Nanobody design against a DUF6941 family protein

The target is a DUF6941 family protein from unclassified Thioalkalivibrio.

Target sequence: MPANPKTPRLGDLLICDDVRLEADGRYSLMGVYPGSVVTVHQLPTIISQLAFCFRFSGVTPTTKADFVFRSPDGHEARPISANPLQAPPETEEAIYIVHAAPLQVSQPGEHRIFIKASTHILETSFRIAQPK

Starting nanobody, numbered sequentially along the chain: QVQLVESGGGLVQAGGSLRLSCAASGIIFSEVILAWYRQDPGKQRALVARIYLAGGTNYDDSVKGRFTISRDNAKNTVHLQMNSLKPEDTAVYYCNAREVFSGPAYWGQGTQVTVSS

In silico complex, binder last:
């Protein structure tokens, strides 16, 4: 009997200024925002550096995935596509790096990210906040 | 073809409760954002409650704590539990579904809710 297919599960989201791929297949996360909260000085603004590290487990997708960012008022940015980083198949983990900048933001609060990976749609979120 | 069919509206006294239901067909229900809107005469439709794919919710301030949106992906239904109803809640309520990656929004025909004092 065939095994039941597993569904991809999305791990904790890491948000940073930039991601650099290293020559040896590792990657570096630069300026990670704690708690998935992106702070901005003013709204509206354009965030000039912003990258997202998405980690999937259970099912390791090997194909392009699409990412849609949705603001609290319902505005959706153009989809961004990314291929997963190469990883050994036995890891059962897939990593997608999405460079989202320049990102126009006009509202504080919870911004949602919808992800289409293979035949699955997943959702996560992050917050945009102003320091007081 | 996409169809959204609302039910559960009607006449109720202030302080009472109603549960609105919306049955969907012709869409992949687990892949849509679902919402309830209301429309007052002469006004544009206004958001009442929204529920996202993973179950996160958003409510208009006037209904927080009184209304609860929920979804049942197995039955392709979305519900609005309306408690502690007020005459100001009188409106036509519309079910709304929006696909994330291909854009269109779909609307039901609406169900009347009337709250008498």
């Amino acid at each position: 009997m065939p095994a039941n297919p597993k569904t991809p599960r999305l791990g904790d989201l890491l948000i940073c200024d930039d991601v650099r791929l290293e020559a040896d297949g590792r990657y570096s996360l630069m300026g990670v925002y704690p708690g998935s909260v992106v702070t901005v000085h003013q709204l509206p603004t354009i965030i000039s550096q912003l990258a997202f590290c998405f980690r999937f487990s259970g099912v390791t997708p090997t194909t392009k995935a699409d990412f849609v960012f949705r603001s609290p008022d319902g505005h959706e940015a153009r989809p961004i596509s990314a291929n997963p980083l190469q990883a050994p198949p036995e890891t059962e983990e897939a990593i997608y790096i999405v460079h989202a900048a320049p990102l126009q933001v006009s509202q504080p609060g919870e911004h949602r990210i919808f992800i289409k990976a293979s035949t699955h749609i997943l959702e996560t979120s992050f917050r945009i906040a102003q320091p007081k | 073809q996409v169809q959204l069919v609302e039910s559960g509206g009607g006449l109720v006294q202030a302080g009472g409760s109603l549960r609105l239901s919306c049955a969907a067909s012709g869409i992949i229900f687990s892949e849509v954002i679902l919402a309830w809107y209301r429309q007052d005469p002469g006004k544009q439709r206004a958001l009442v409650a929204r529920i996202y794919l993973a179950g996160g919710t958003n409510y208009d301030d006037s209904v927080k704590g009184r209304f609860t949106i929920s979804r049942d992906n197995a039955k392709n239904t979305v519900h609005l539990q309306m408690n502690s109803l007020k005459p100001e809640d009188t409106a036509v309520y519309y079910c709304n579904a929006r696909e994330v990656f291909s854009g269109p929004a779909y609307w039901g025909q609406g169900t009347q809710v009337t709250v008498s004092s």

All structures and effects on binding described here are computed predictions, and none has been tested by experiment.

1. Problem: The starting nanobody is the first template, meaning the best design so far. What does the replacement A105D in its CDR3 do? Solution: It is predicted to be neutral, and the template stays. Neither Ala105 nor Asp105 keeps a steady contact with the target, so the new charge has no evident partner.

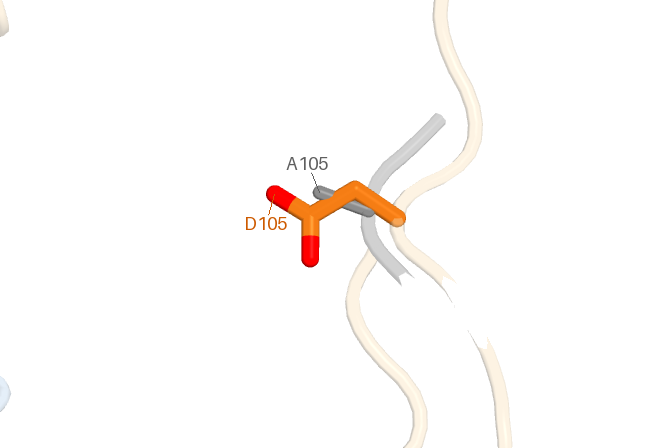
A105D is shown with the old side chain gray and the new one orange; target residues, blue in other close-ups, are too distant to appear. Dashes in these pictures mark polar contacts in a single prediction; the discussion ignores those that don't recur across predictions.

2. Problem: Can methionine stand in for a CDR3 phenylalanine, as in F101M? Solution: The mutant is far less likely to bind, by the model, and is discarded. Phe101 lies against target Asp66, Val68, Phe114, Ile115, Lys116 and Ile121, whereas the Met101 mutant cannot be placed reliably. A flexible chain probably covers this patch of strands less well than a flat ring.

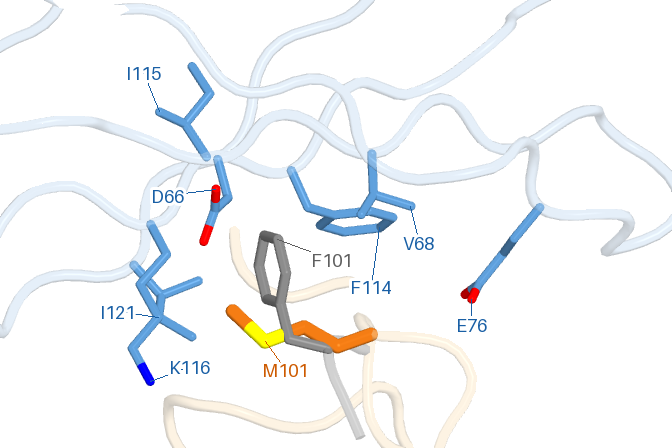
F101M is overlaid on the template's pose, near target Asp66, Val68, Phe114 and Lys116.

3. Problem: What happens when R98S removes a positive charge from CDR3? Solution: The mutant ranks about level with the template, which is retained. Arg98 forms a salt bridge with target Glu76 but also sits near the like charge of target Arg70, which Ser98 only grazes. Losing an attraction and a repulsion together may even out. Elsewhere, binder Arg50 gains a hydrogen bond to the target's Pro72 backbone, and binder Phe101 loses contact with target Ile121.

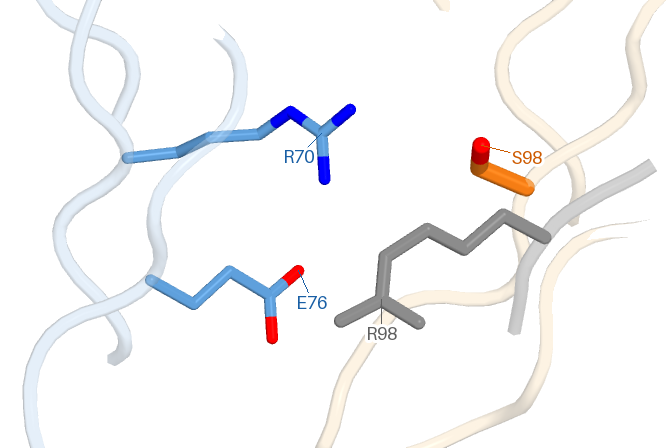
R98S is shown with target Arg70 and Glu76.

4. Problem: How does P104R, which adds a positive charge to CDR3, fare? Solution: It ranks higher and becomes the template. Neither proline nor arginine contacts the target steadily here, but binder Glu31 gains a salt bridge with target Lys116. The effect may be indirect, perhaps through a change in loop shape.

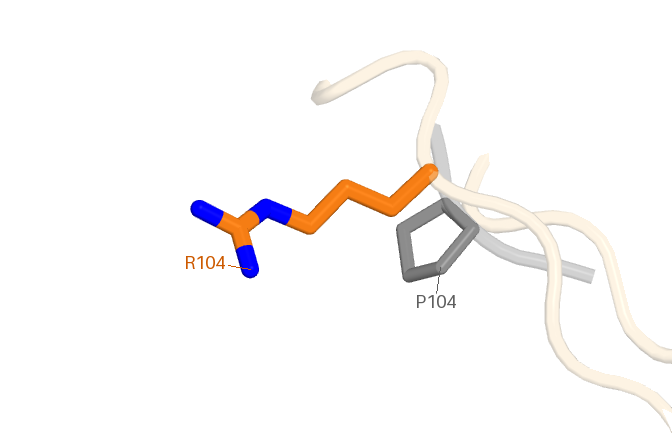
P104R is shown with no target residue close enough to draw.

5. Problem: Does shortening an acidic side chain in CDR1 with E31D matter? Solution: The mutant is predicted to bind more weakly, so glutamate stays. Glu31 rests against target Lys116 and Ile121 and pairs with the lysine's charge. Asp31 keeps only the Ile121 contact, probably because it is too short for the salt bridge.

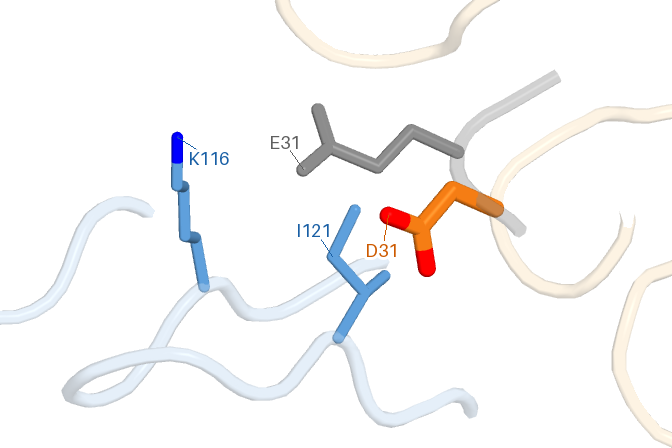
E31D is shown with target Lys116 and Ile121.

6. Problem: What does a larger hydrophobic residue in CDR2, L53W, bring? Solution: It is predicted to be strongly deleterious and is dropped. Leu53 touches target Phe114 and makes a backbone hydrogen bond to target Glu123. With Trp53 the model finds no dependable arrangement, which suggests that the indole is too bulky here.

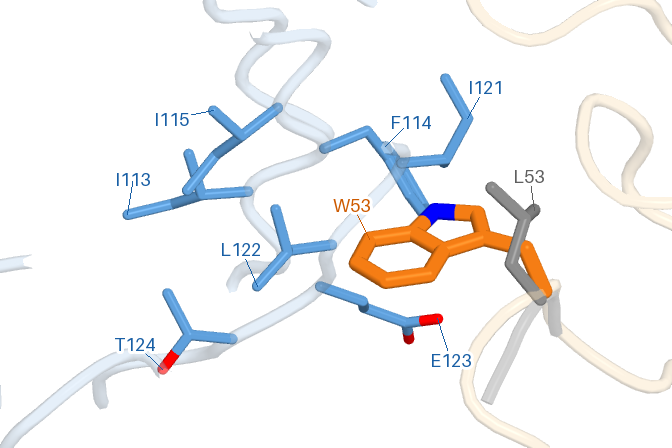
L53W is overlaid on the template's pose, near target Phe114, Ile121 and Glu123.

7. Problem: What follows when N58D turns a CDR2 amide into an acid? Solution: This mutant is predicted to bind more tightly and is the new template. Neither Asn58 nor Asp58 has a lasting contact with the target, so the contacts do not explain the gain.

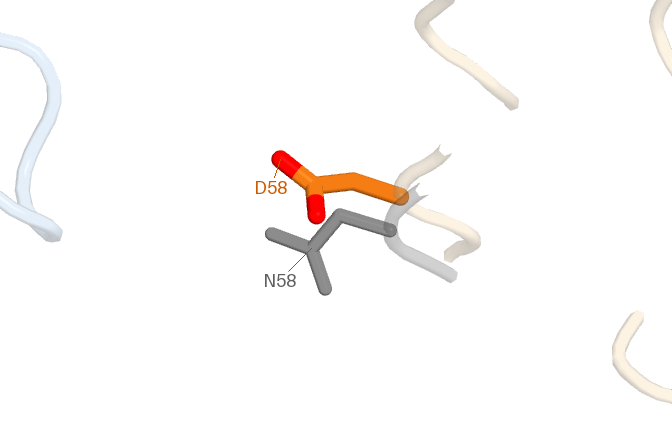
N58D is shown without target residues, as none lies close enough.

8. Problem: Can leucine serve in both CDR1 and CDR2, through I33L and Y52L? Solution: The pair ranks far lower, leaving the template unchanged. Binder Ile33 and Tyr52 both lie against target Arg70 and Phe114, and the tyrosine also reaches target Arg112. The mutant has no trustworthy placement. Shape probably matters around these residues, but neither replacement can be blamed alone.

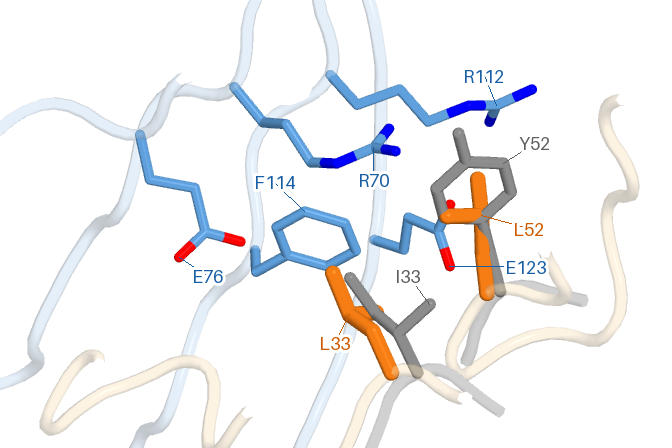
I33L and Y52L are shown with target Arg70, Glu76, Arg112, Phe114 and Glu123.

9. Problem: How does another acid in CDR2, A54D, perform? Solution: By the model, the mutant is less likely to bind, and alanine remains. Both residues touch target Glu123 and make a backbone hydrogen bond to it. Asp54 adds a salt bridge with target Arg112 but brings its negative charge close to Glu123, a cost that apparently outweighs the bridge.

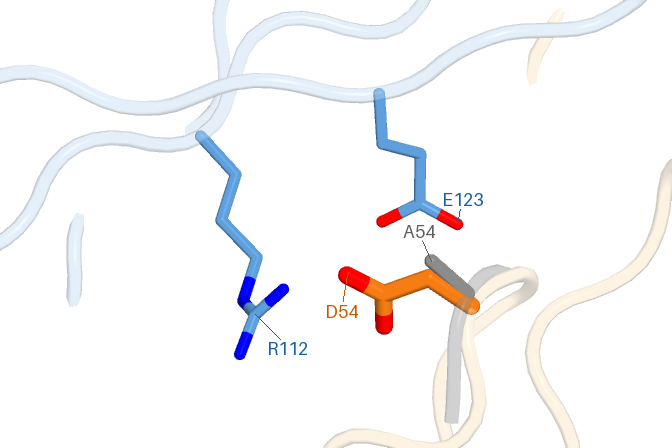
A54D is shown with target Arg112 and Glu123.

10. Problem: What comes of giving a CDR2 glycine a side chain with G56S? Solution: Predicted binding is about the same, and the replacement is not kept. Gly56 just brushes target Arg112, while Ser56 hydrogen-bonds to it. That bond may do little more than replace bonds to water.

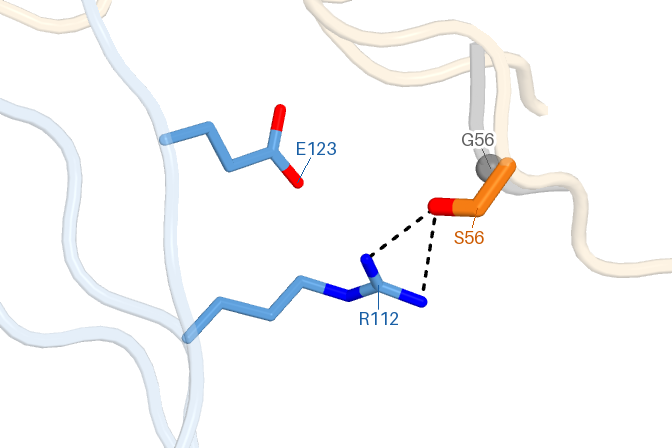
G56S is shown with target Arg112 and Glu123.

11. Problem: What is the effect of neutralizing a CDR2 arginine with R50Q? Solution: The mutant is predicted to bind far more weakly and is set aside. Arg50 sits near the like charge of target Arg70, and Gln50 hydrogen-bonds to that residue instead, which looks favorable. Binder Arg98 does lose its packing against target Glu76, but the contacts hardly account for so large a drop.

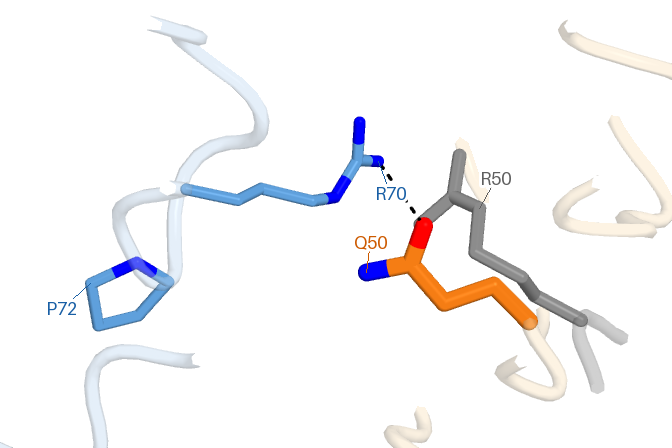
R50Q is shown with target Arg70 and Pro72.

12. Problem: How do two tyrosines, I33Y in CDR1 and F101Y in CDR3, compare with the template? Solution: Together they are predicted to be highly deleterious, and neither is kept. In the template, Ile33 and Phe101 both meet target Phe114, while the mutant's position on the target is uncertain. Extra bulk at 33 or a hydroxyl at 101 could disturb that packing, but their effects cannot be separated.

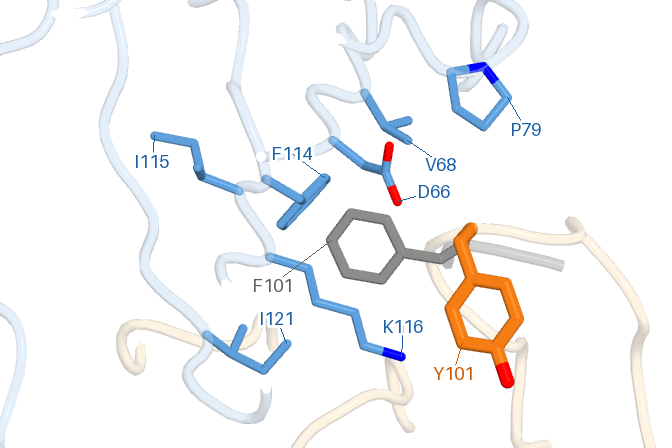
F101Y is overlaid on the template's pose, near target Asp66, Val68, Pro79 and Phe114.

13. Problem: What happens when S30P in CDR1 accompanies A105D in CDR3? Solution: The mutant is more likely to bind, by the model, and both replacements enter the template. Like serine, Pro30 only skims target Ile121, and position 105 still has no steady partner, so the contacts offer no explanation. A105D alone is neutral on the starting template, which hints that proline helps by stiffening CDR1, although S30P is not tested alone.

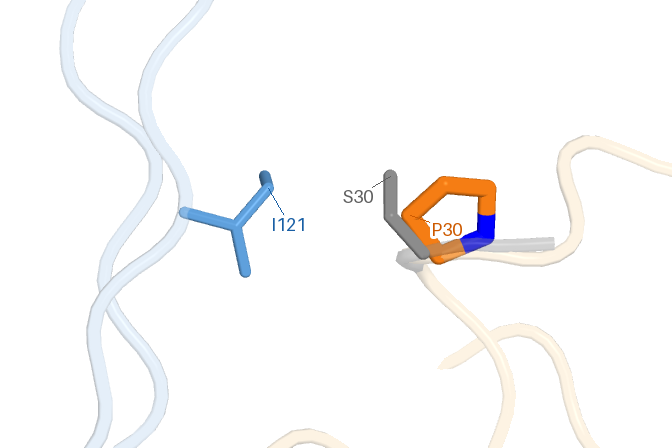
S30P is shown with target Ile121.

14. Problem: What do E31Q in CDR1 and A54L in CDR2 do together? Solution: They rank about the same as the template and are not adopted. Gln31 still touches target Ile121 but trades the salt bridge with target Lys116 for a hydrogen bond to the target's Thr119 backbone. Leu54 keeps alanine's contacts with target Glu123. Binder Phe101 gains packing with target Phe67 and Ile121 and a backbone hydrogen bond to target Arg78, so gains may offset the lost bridge.

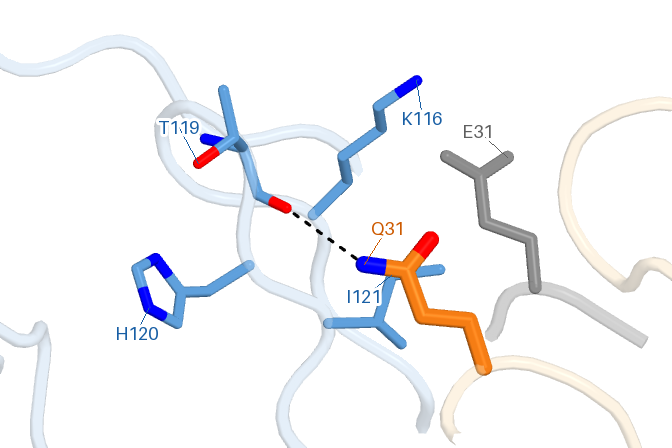
E31Q is shown with target Lys116, Thr119, His120 and Ile121.

15. Problem: Does a larger ring, F101W, suit CDR3? Solution: The mutant ranks much lower, so phenylalanine stays. Trp101 meets the same target residues as Phe101, namely Asp66, Val68, Phe114, Ile115 and Lys116. These contacts do not explain the loss, but alongside F101M the result suggests a site fitted to a phenyl ring.

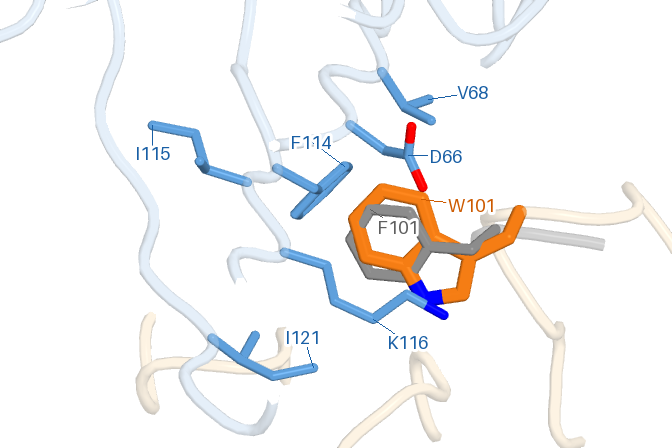
F101W is shown with target Asp66, Val68, Phe114, Ile115, Lys116 and Ile121.

16. Problem: Can an acid take the place of a CDR2 tyrosine, as in Y52E? Solution: Much weaker binding is predicted, and the template stands. Tyr52 lies against target Arg70, Arg112 and Phe114. Glu52 forms salt bridges with both arginines, and binder Arg98 no longer sits close to Arg70. However, Glu52 loses the Phe114 contact and approaches the like charge of target Glu123, which together probably cost more.

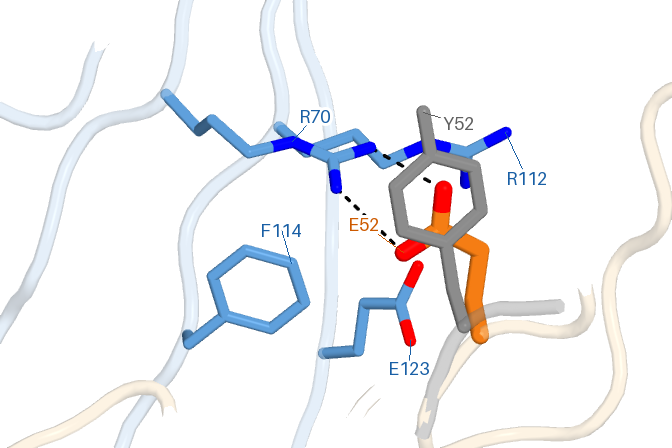
Y52E is shown with target Arg70, Arg112, Phe114 and Glu123.

17. Problem: What results from removing two arginines, with R50T in CDR2 and R98N in CDR3? Solution: The combination is predicted to be deleterious and is not carried forward. Both like charges near target Arg70 disappear, but so does the salt bridge with target Glu76. Thr50 has no steady contact, and Asn98 only grazes those two residues. Binder Val100 and Phe101 gain backbone hydrogen bonds to target Arg78, and Phe101 reaches target Ile121, apparently without making up the difference.

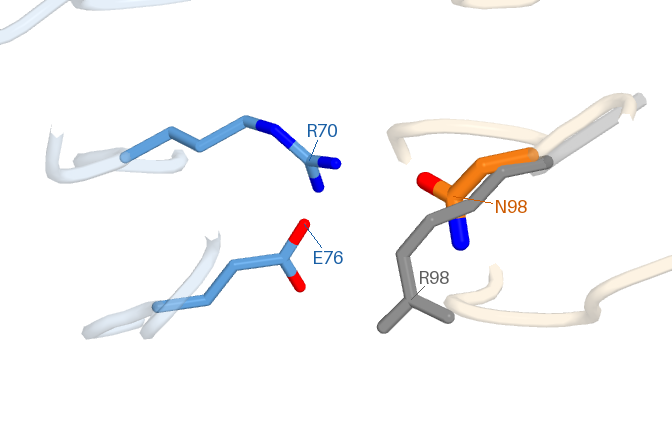
R98N is shown with target Arg70 and Glu76.

The best design is mutant 13, which carries S30P, N58D, P104R and A105D. It ranks far higher than the starting nanobody, and its interface is predicted with confidence.

Final sequence: QVQLVESGGGLVQAGGSLRLSCAASGIIFPEVILAWYRQDPGKQRALVARIYLAGGTDYDDSVKGRFTISRDNAKNTVHLQMNSLKPEDTAVYYCNAREVFSGRDYWGQGTQVTVSS

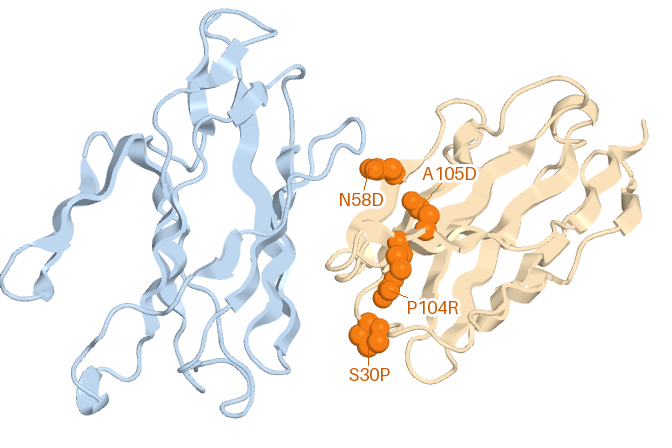
The final complex is shown with the target pale blue, the binder pale orange and the side chains that differ from the start as orange spheres.

The predictions favor a binder that surrounds target Phe114 with hydrophobic side chains of closely matched size. That means phenylalanine at 101, tyrosine at 52 and leucine at 53, supported by Ile33 and Val100, although Ile33 is changed only in pairs and Val100 not at all.

Around this core, they favor a glutamate at 31 to reach target Lys116, backbone hydrogen bonds from 53 and 54 to target Glu123, and arginine at 50 despite nearby target Arg70. Binder Arg98 pairs with target Glu76, but serine is tolerated there on the starting template.

The predictions argue against resizing the core residues, shortening the acid at 31, or placing acids at 52 or 54 beside target Glu123, even when new salt bridges form. The predicted gains all come from positions with little or no direct contact, while the core is left intact.